The antibody covered a mostly helical face of an ABM domain-containing protein from Gammaproteobacteria. At one end, helix and strand residues formed a hydrophobic patch. A polar, glutamine-rich stretch ran through the middle, and a tryptophan and an arginine sat side by side at the other end. No experiment stands behind what follows: both the structures and the binding outcomes are predictions.

Target sequence: MSASQVIRIRARNGQSERLGLRLQQLVEPGLEAPGCLEYQVRRDALEPDLWLVCSQWREAQQMFDYLAGGIQQVFAEVLWRSLAASLEVQDDAG

Starting Fv: VH: EVQLVQSGAEVKKPGESLKISCKGSGYTFTESFIGWVRQMPGKGLEWMGIIDPLYSDTRYSPSFQGQVTISADKSITTAYLQWSSLKASDTAMYYCARNSIEATEGLAYWGQGTLVTVSS VL: DIVMTQTPLSSPVTLGQPASISCRSSQSLANIFGFSDLSWLQQRPGQPPRLLIYKASNRYSGVPDRFSGSGAGTDFTLKISRVEAEDVGVYYCMQILEPEQTFGGGTKVEIK

Predicted starting complex, target first:
Amino acid sequence: MSASQVIRIRARNGQSERLGLRLQQLVEPGLEAPGCLEYQVRRDALEPDLWLVCSQWREAQQMFDYLAGGIQQVFAEVLWRSLAASLEVQDDAG
Amino acid sequence: EVQLVQSGAEVKKPGESLKISCKGSGYTFTESFIGWVRQMPGKGLEWMGIIDPLYSDTRYSPSFQGQVTISADKSITTAYLQWSSLKASDTAMYYCARNSIEATEGLAYWGQGTLVTVSS
Amino acid sequence: DIVMTQTPLSSPVTLGQPASISCRSSQSLANIFGFSDLSWLQQRPGQPPRLLIYKASNRYSGVPDRFSGSGAGTDFTLKISRVEAEDVGVYYCMQILEPEQTFGGGTKVEIK
């Protein structure tokens, strides 16, 4: 089963540029992960503090394997270092 | 290779001050947190607190808040644990640990320990 | 603070027999992606702690395959399939879901 995921990350006040720079570093390793079909990081057009990490995967298990790996560190870092105020995962309904 | 080297054993009297150190090498110091752990003789591990050397941000266990000071000097890649007035109950082994960005990295590298003995 | 409760306090085992250690947290250790931020540490006599298992079930590099972790949410288990003499020591679970980390009370494994 294919899978897609959107992670919504809201920057703390004044941190959006730093947050974005850190999140952009995810793109190249994400595209190289087994099963990854698309991987992008984009800033919301209307909310400049909101960042979206969007990915699509050939198989859901490949996405879970990716999420279990080094990406966990990046999400902990942005929260523990106060770059992000919140993270939300929006799962694919299918 | 990643290493955490702690300062040597200390024998002190109650009321004295003390600052022990944990020097990191083999990695970029500001990319990881450093945690401090106490182990009293014959007892389990107790988390004391953690420092982010990049921003000098500290967080303390409630049991240790106000009892010790955790600090770091990133120019010499060293973290510190400091008491202003030691008590006999501070007698313990103290470990530093690299608390990296993954669970494995944050707990995989420990210092050798610093034994602190506080007695009259 | 998240309270970590380990059982048993002491686990004497015959060489070559299995050992099983339980850890329970006062609240779910699952992060926003559903992975449990639970580690298992080994402390051999006279040594600093050593990482065995991370994210509840993943063996750290160099850890023998006789060690396995399982569980999710609030209930976790470390198993040693065949205890060897070098496995003597105290085992701790630890949560790292929050920066304010906490340890279980420890379980002493010894050869009887």
């Amino acid at each position: 089963m294919s899978a897609s995921q959107v992670i919504r990350i809201r920057a703390r006040n004044g941190q959006s540029e730093r947050l974005g720079l850190r999140l952009q570093q995810l793109v190249e390793p994400g595209l190289e992960a087994p099963g990854c079909l698309e991987y992008q990081v984009r800033r919301d057009a209307l909310e400049p503090d909101l960042w979206l990490v969007c990915s699509q995967w050939r198989e859901a298990q490949q996405m879970f394997d990716y999420l279990a790996g080094g990406i966990q560190q990046v999400f902990a870092e942005v929260l523990w270092r106060s770059l992000a105020a919140s993270l939300e995962v929006q799962d694919d309904a299918g | 290779e990643v290493q955490l080297v702690q300062s040597g054993a200390e024998v002190k009297k109650p009321g004295e001050s003390l600052k022990i150190s944990c020097k990191g090498s083999g990695y970029t110091f500001t990319e990881s947190f450093i945690g401090w752990v106490r182990q009293m003789p014959g007892k389990g591990l107790e988390w004391m607190g953690i420092i982010d050397p990049l921003y000098s941000d500290t967080r303390y266990s409630p049991s240790f808040q106000g009892q010790v000071t955790i600090s770091a000097d990133k120019s010499i890649t060293t973290a510190y644990l400091q008491w202003s007035s030691l008590k006999a109950s501070d007698t313990a082994m103290y470990y530093c640990a690299r608390n990296s960005i993954e669970a494995t990295e944050g707990l995989a590298y420990w210092g050798q320990g610093t034994l602190v003995t506080v007695s009259s | 603070d998240i309270v970590m409760t380990q059982t048993p306090l002491s686990s004497p085992v015959t060489l070559g027999q299995p050992a099983s250690i339980s850890c329970r947290s006062s609240q779910s250790l699952a992060n926003i992606f559903g992975f449990s931020d639970l580690s298992w540490l080994q402390q051999r006599p006279g040594q600093p702690p050593r990482l065995l298992i991370y994210k509840a079930s993943n063996r750290y590099s160099g850890v023998p395959d006789r060690f396995s972790g399982s569980g999710a949410g609030t209930d976790f288990t470390l198993k040693i399939s065949r205890v060897e003499a070098e496995d003597v020591g105290v085992y701790y679970c630890m949560q790292i879901l929050e920066p304010e980390q906490t340890f279980g009370g420890g379980t002493k494994v010894e050869i009887k």

Numbering is sequential along each chain. Antibody residues are marked heavy or light, and the others belong to the target.

In the starting model, light Ile32, Phe33 and Phe35 of CDR-L1 covered the hydrophobic patch, while light Asn31 and Lys55 met target Gln72. Heavy Phe33 and light Pro99 lay against target Trp80, and heavy Asp52 formed a salt bridge with target Arg81. Each round mutated the running best, and only beneficial variants were carried forward.

Round 1 made heavy Ile50→Met in CDR-H2, which was predicted to be neutral. The isoleucine only grazed target Trp80, whereas the longer methionine rested against it. The model also put heavy Glu102 close to the like charge of target Glu77, which may have offset the added packing. The starting design remained the running best.

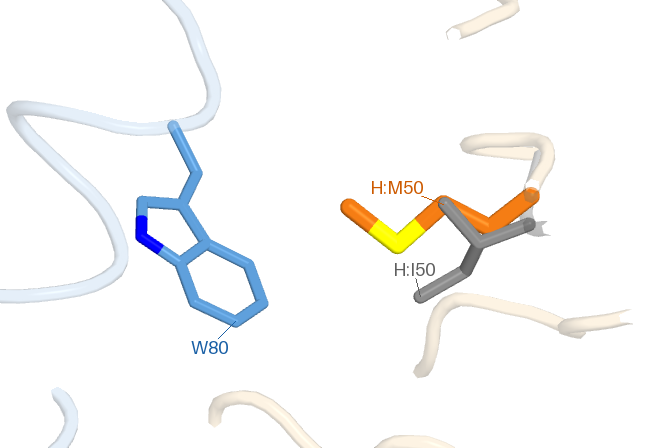
Heavy Ile50→Met beside target Trp80, with the old side chain in gray, the new one in orange and the target in blue. In every panel, a dashed line is a polar contact in that particular model; the text follows the consensus of the predictions, so the two can differ.

In round 2, light Gln101→Met in CDR-L3 was predicted to be deleterious. The glutamine had made only glancing contact with target Trp80, and the variant could not be placed reliably on the target. So small a contact did little to explain the loss.

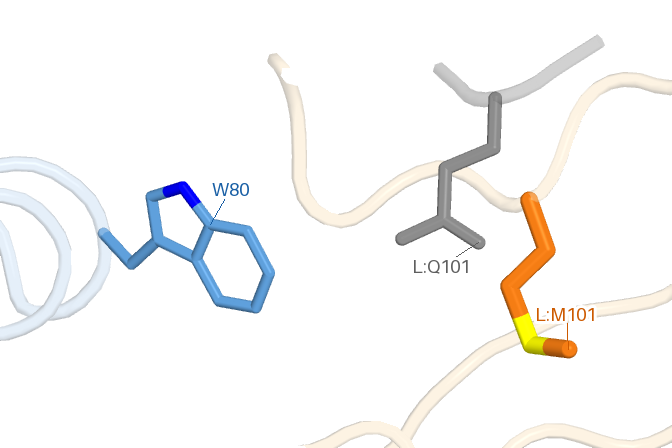
Light Gln101→Met next to target Trp80.

Round 3 paired heavy Glu102→Gln in CDR-H3 with light Ile96→Val in CDR-L3, and the pair was predicted to be beneficial. The glutamate had skimmed target Gly70 and Gln73, while the glutamine settled against Gln73. Removing a negative charge near target Glu77 may also have helped. Light position 96 stayed at the fringe of Trp80, and elsewhere light Ile32 gained target Phe75 and light Phe33 gained target Ile71. Both mutations entered the running best, with their contributions unresolved.

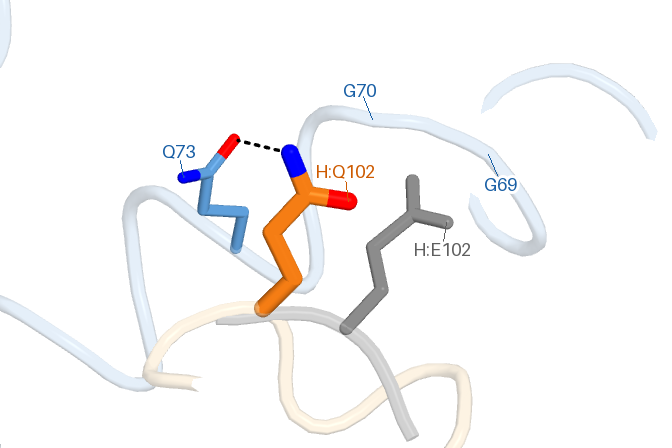
Heavy Glu102→Gln with target Gly69, Gly70 and Gln73.

Heavy Ala103→Val and light Pro99→Tyr came together in round 4 and were predicted to be strongly deleterious. The CDR-H3 alanine had no consistent target contact, while the CDR-L3 proline had leaned on target Trp80. The variant gave no dependable binding pose, and either mutation could have been responsible.

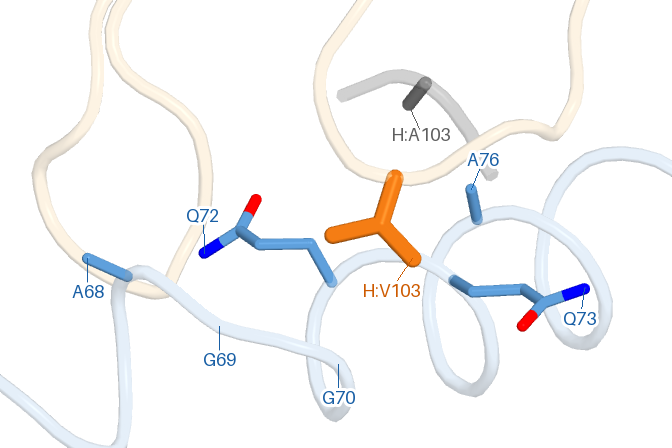
Heavy Ala103→Val, overlaid on the earlier pose, near target Ala68, Gln72, Gln73 and Ala76.

Round 5 tested heavy Phe33→Asp in CDR-H1, a change predicted to be strongly deleterious. The phenyl ring had lain against both Trp80 and Arg81 of the target, and without it the pose became uncertain. Although an aspartate can pair with arginine, this spot probably needed a broad nonpolar face against the indole and the arginine's aliphatic stem.

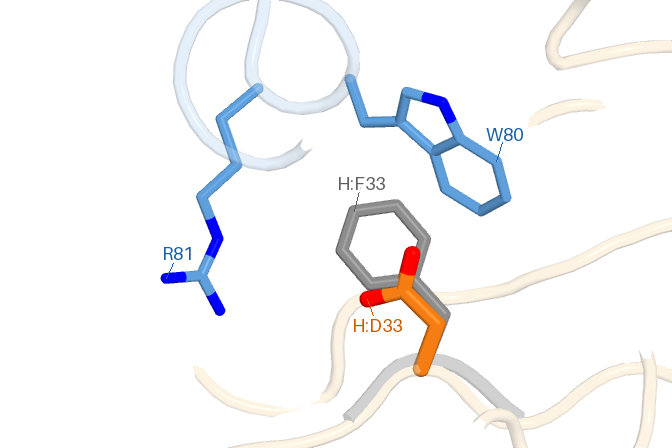
Heavy Phe33→Asp, overlaid on the earlier pose, with target Trp80 and Arg81.

For round 6, the single mutation light Pro99→Leu was predicted to be strongly deleterious. The proline had touched target Trp80, and no trustworthy complex emerged with leucine. Hydrophobicity alone was apparently insufficient. Proline's compact ring and restricted backbone may have shaped CDR-L3 to fit the tryptophan.

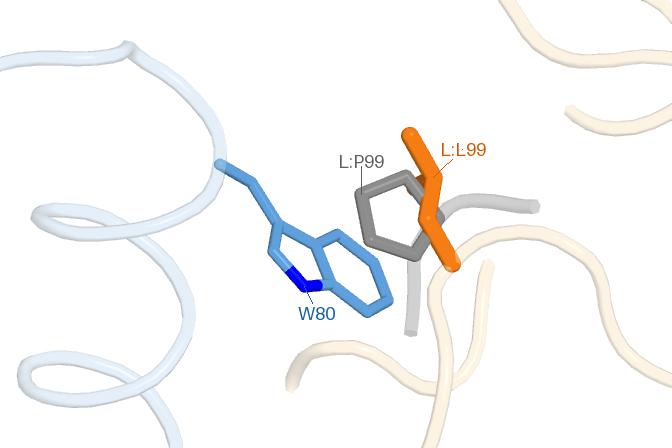
Light Pro99→Leu beside target Trp80.

Round 7 combined light Ile32→Tyr and light Phe33→Val, with a predicted effect that was strongly deleterious. The isoleucine had covered target Phe75, Leu87 and Val89, and the phenylalanine had reached Ile7, Leu67, Ile71 and Phe75. The new contacts could not be modelled with confidence. Enlarging one side chain while shrinking its neighbor plausibly spoiled the fit of CDR-L1 to the hydrophobic patch.

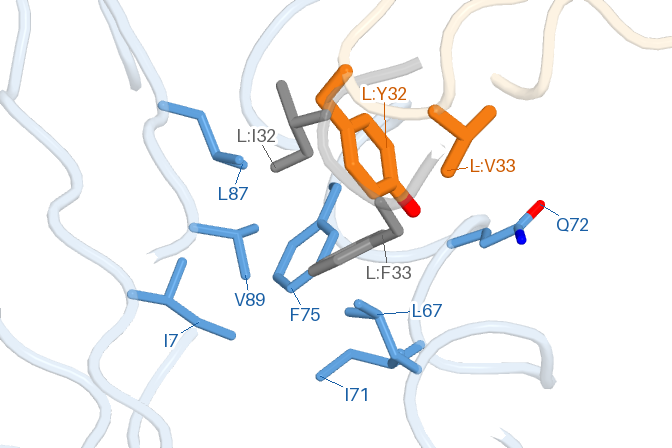
Light Ile32→Tyr and Phe33→Val among target Ile7, Leu67, Ile71, Phe75, Leu87 and Val89.

In round 8, heavy Asn99→His and heavy Ile101→Gly, both in CDR-H3, were together predicted to be beneficial. Histidine kept the asparagine's contact with target Trp80, perhaps offering the indole a better partner in its flat ring. Glycine gave up the isoleucine's packing against target Glu77 and only brushed Gln73, though it may have let the loop bend more favorably. Light Lys55 also picked up packing against target Gln72. The pair joined the running best and shared the credit.

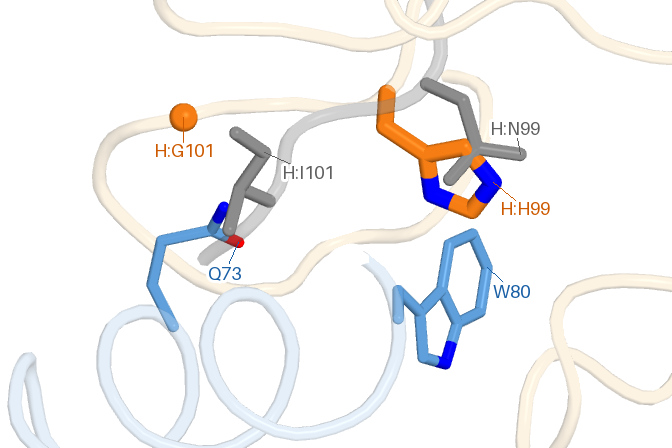
Heavy Asn99→His and Ile101→Gly with target Gln73 and Trp80, the old binder overlaid on the new pose.

Round 9 introduced heavy Glu31→Asp in CDR-H1 and heavy Tyr55→Asp in CDR-H2, a combination predicted to be strongly deleterious. In the running best, the glutamate sat at the margin of target Glu77 and Arg81, and the tyrosine rested on target Arg18. No reliable pose was found. A short carboxylate may have been a poor substitute for the ring, even beside arginine, but neither mutation was isolated.

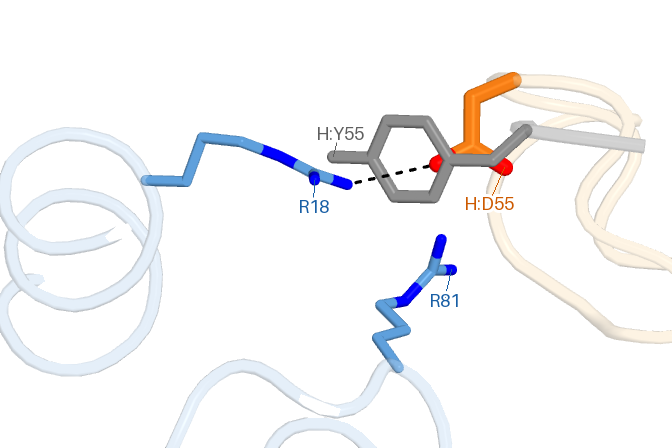
Heavy Tyr55→Asp near target Arg18 and Arg81.

Heavy Glu31→Phe, alone in round 10, was predicted to be strongly deleterious. The glutamate's faint contacts with target Glu77 and Arg81 did not explain so large an effect, and the variant had no convincing pose to inspect. A position can evidently matter to the prediction while hardly touching the target.

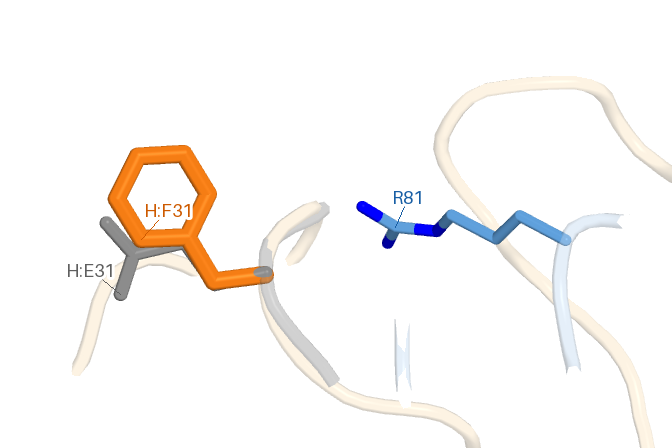
Heavy Glu31→Phe, overlaid on the earlier pose, beside target Arg81.

Round 11 joined heavy Thr104→Asp in CDR-H3 to the reversion light Val96→Ile and was predicted to be strongly deleterious. Heavy position 104 traded a marginal contact with target Gln72 for one with Ala68. Light position 96 still only grazed Trp80, and heavy Tyr55 gained packing against target Arg81. These shifts left the result unexplained, although a new charge at the interface could have been costly to desolvate.

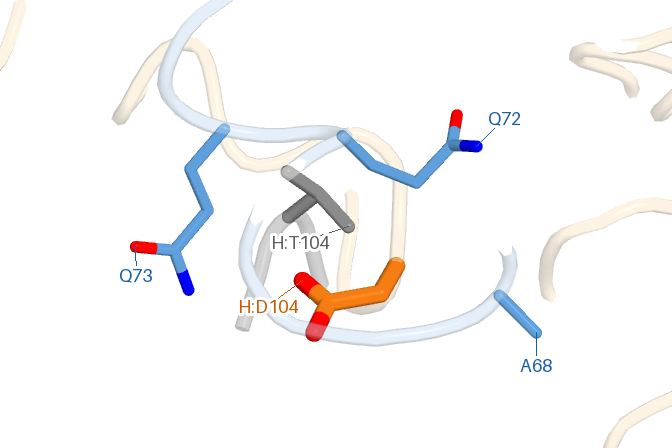
Heavy Thr104→Asp with target Ala68, Gln72 and Gln73.

In round 12, heavy His99→Gln was predicted to be deleterious. Both side chains lay against target Trp80, so the difference probably came from the quality of that contact. This fitted the idea that an imidazole ring suited the indole better than a flexible amide did, and histidine stayed.

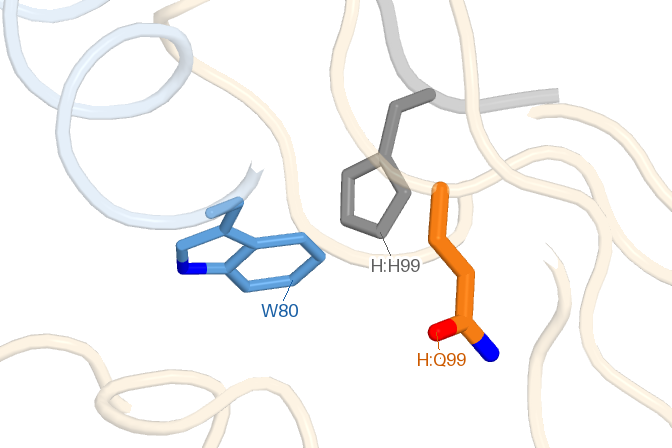
Heavy His99→Gln next to target Trp80.

Light Phe33→Ile and light Glu98→Leu made up round 13, and the prediction was strongly deleterious. Of the ring's target partners, isoleucine kept Leu67 and lost Ile7, Ile71 and Phe75, meeting Gln72 instead. Light Phe35 also came off Leu67, and light Lys55 stopped packing against Gln72. In CDR-L3, light position 98 remained peripheral to Trp80. The contacts pointed to poorer coverage of the hydrophobic patch, without excluding a cost from the leucine.

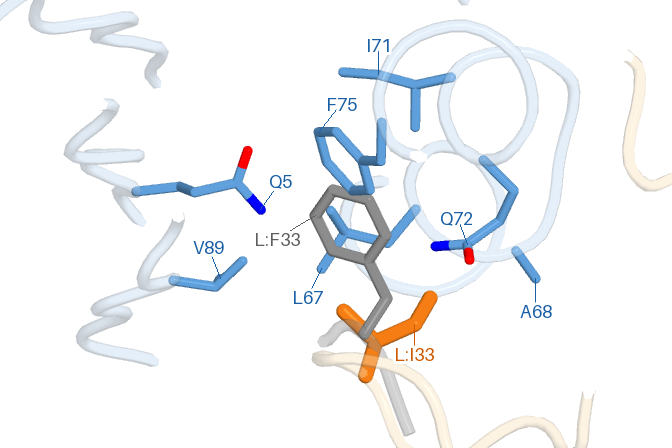
Light Phe33→Ile among target Ile7, Leu67, Ile71, Gln72 and Phe75.

Round 14 made light Phe35→Leu, which was predicted to be deleterious. Phenylalanine had spanned target Leu67, Ala68 and Gln72, while leucine held Ala68 and Gln72 but fell short of Leu67. The ring's longer reach toward the hydrophobic patch seemed to matter.

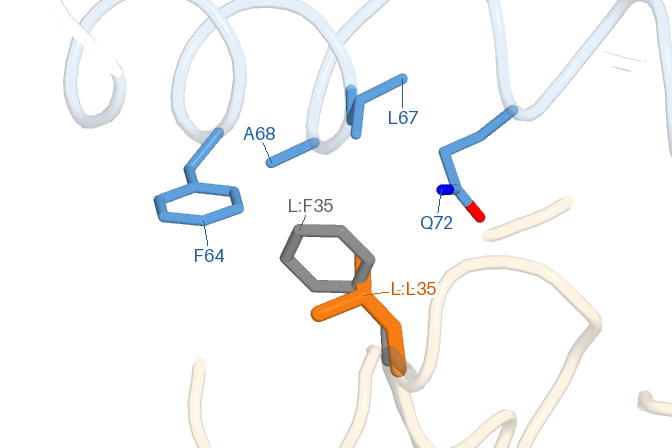
Light Phe35→Leu with target Phe64, Leu67, Ala68 and Gln72.

In round 15, heavy Tyr55→Trp plus light Phe35→His was predicted to be strongly deleterious. The original rings had contacted target Arg18 on one side of the site and Leu67, Ala68 and Gln72 on the other. Both replacements were aromatic, yet the complex could not be modelled reliably. The tryptophan's bulk, the histidine's polarity or both may have been at fault.

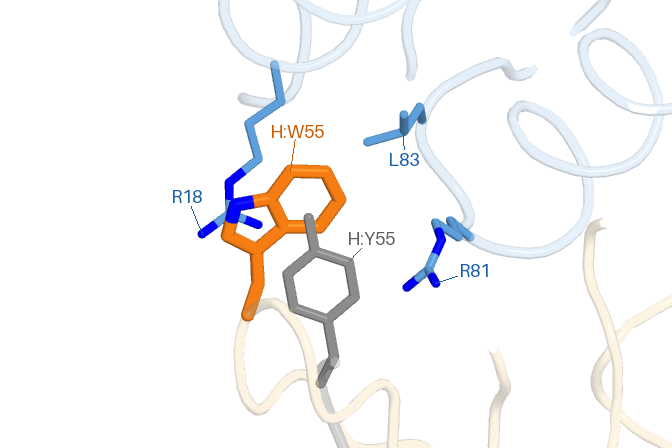
Heavy Tyr55→Trp near target Arg18, Arg81 and Leu83.

Round 16 tested heavy Ala103→Leu, and it was predicted to be beneficial. Where alanine had made no lasting contact, leucine lay across target Ala76, Glu77 and Trp80, and its backbone hydrogen-bonded to Gln73. Contacts with target Arg81 shifted too: heavy Tyr55 gained packing, heavy Asp52 and Leu54 lost theirs, and heavy Thr30 lost its backbone hydrogen bond. Filling the space along the helix apparently outweighed those losses, and this variant became the running best.

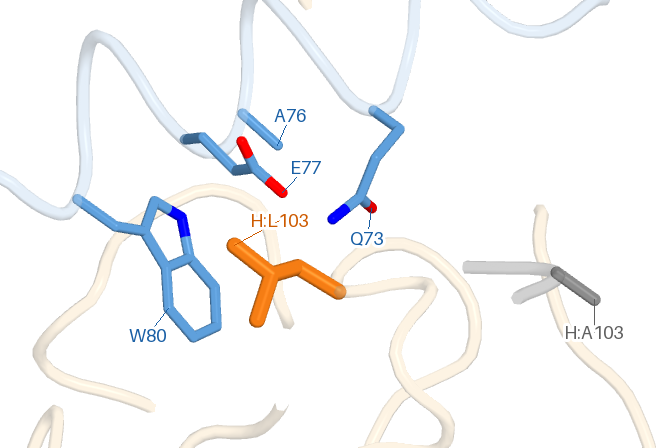
Heavy Ala103→Leu with target Gln73, Ala76, Glu77 and Trp80, the old binder overlaid on the new pose.

Heavy Leu54→Glu in CDR-H2 accompanied light Phe33→Ile in round 17, and the two were predicted to be strongly deleterious. Glutamate turned a slight contact with target Arg81 into a salt bridge, although heavy Tyr55 lost its packing there. The isoleucine retained target Leu67 and Phe75 but lost Ile7, Ile71 and Val89, and light Ile32 slipped off Phe75. As in round 13, removing the ring was the likely cost, though it was never tested alone.

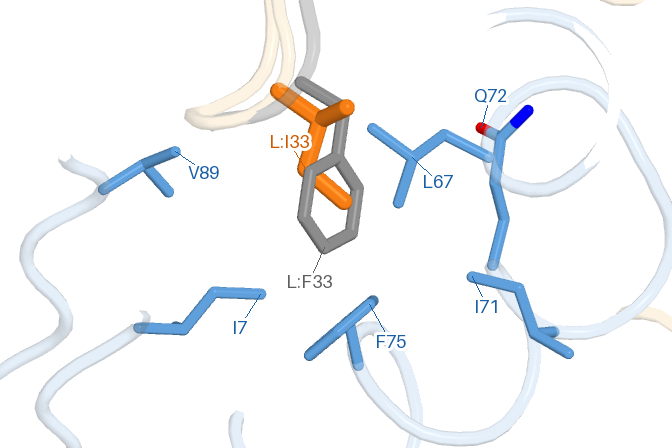
Light Phe33→Ile with target Ile7, Leu67, Ile71, Phe75 and Val89.

Round 18 combined heavy Leu103→Val with light Pro99→Asp and was predicted to be strongly deleterious. Valine kept the backbone hydrogen bond to target Gln73 and packed against Gln73 and Ala76, but no longer reached Glu77 or Trp80. Aspartate still contacted Trp80, placing a charge where a nonpolar ring had been, and light Ile32 lost target Phe75. Either mutation could have made the tryptophan's surroundings less favorable.

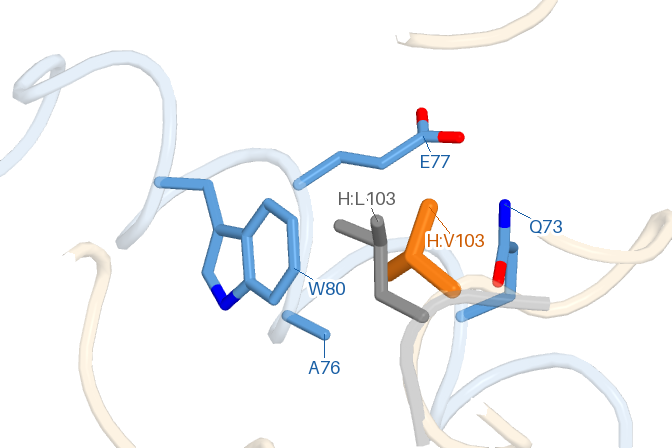
Heavy Leu103→Val beside target Gln73, Ala76, Glu77 and Trp80.

The overall best was the round 16 design, carrying heavy Asn99→His, Ile101→Gly, Glu102→Gln and Ala103→Leu together with light Ile96→Val. It was predicted to be far better than the start, and its interface was modelled with confidence.

Final Fv: VH: EVQLVQSGAEVKKPGESLKISCKGSGYTFTESFIGWVRQMPGKGLEWMGIIDPLYSDTRYSPSFQGQVTISADKSITTAYLQWSSLKASDTAMYYCARHSGQLTEGLAYWGQGTLVTVSS VL: DIVMTQTPLSSPVTLGQPASISCRSSQSLANIFGFSDLSWLQQRPGQPPRLLIYKASNRYSGVPDRFSGSGAGTDFTLKISRVEAEDVGVYYCMQVLEPEQTFGGGTKVEIK

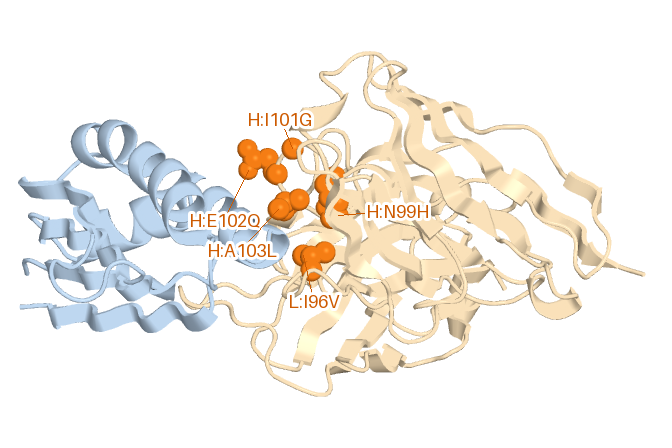
The whole final complex, with the target in pale blue, the antibody in pale orange and the side chains that differ from the start as orange spheres.

Against this target, the predictions favored enclosing Trp80 with rings and nonpolar side chains, especially heavy Phe33, His99 and Leu103 and the compact light Pro99. Heavy position 103 did best with a side chain long enough to reach along the helix to the tryptophan. On the hydrophobic patch, they favored full-sized phenyl rings at light positions 33 and 35, with light Ile32 alongside.

In the polar middle, the favored design offered hydrogen bonds: light Asn31 and Lys55 to target Gln72, and the backbones of heavy Gly101 and Leu103 to target Gln73. At the basic end, heavy Asp52 paired with target Arg81, heavy Tyr55 lay against Arg18 and Arg81, and heavy Arg59 hydrogen-bonded to Ser82 and the Trp80 backbone.

The predictions argued against shrinking the CDR-L1 rings, replacing light Pro99, or assuming that lightly contacting residues such as heavy Glu31 and light Gln101 were free to change. They also gave no support to adding negative charge: every variant with an extra carboxylate fared much worse, usually alongside another mutation, even when it formed a new salt bridge.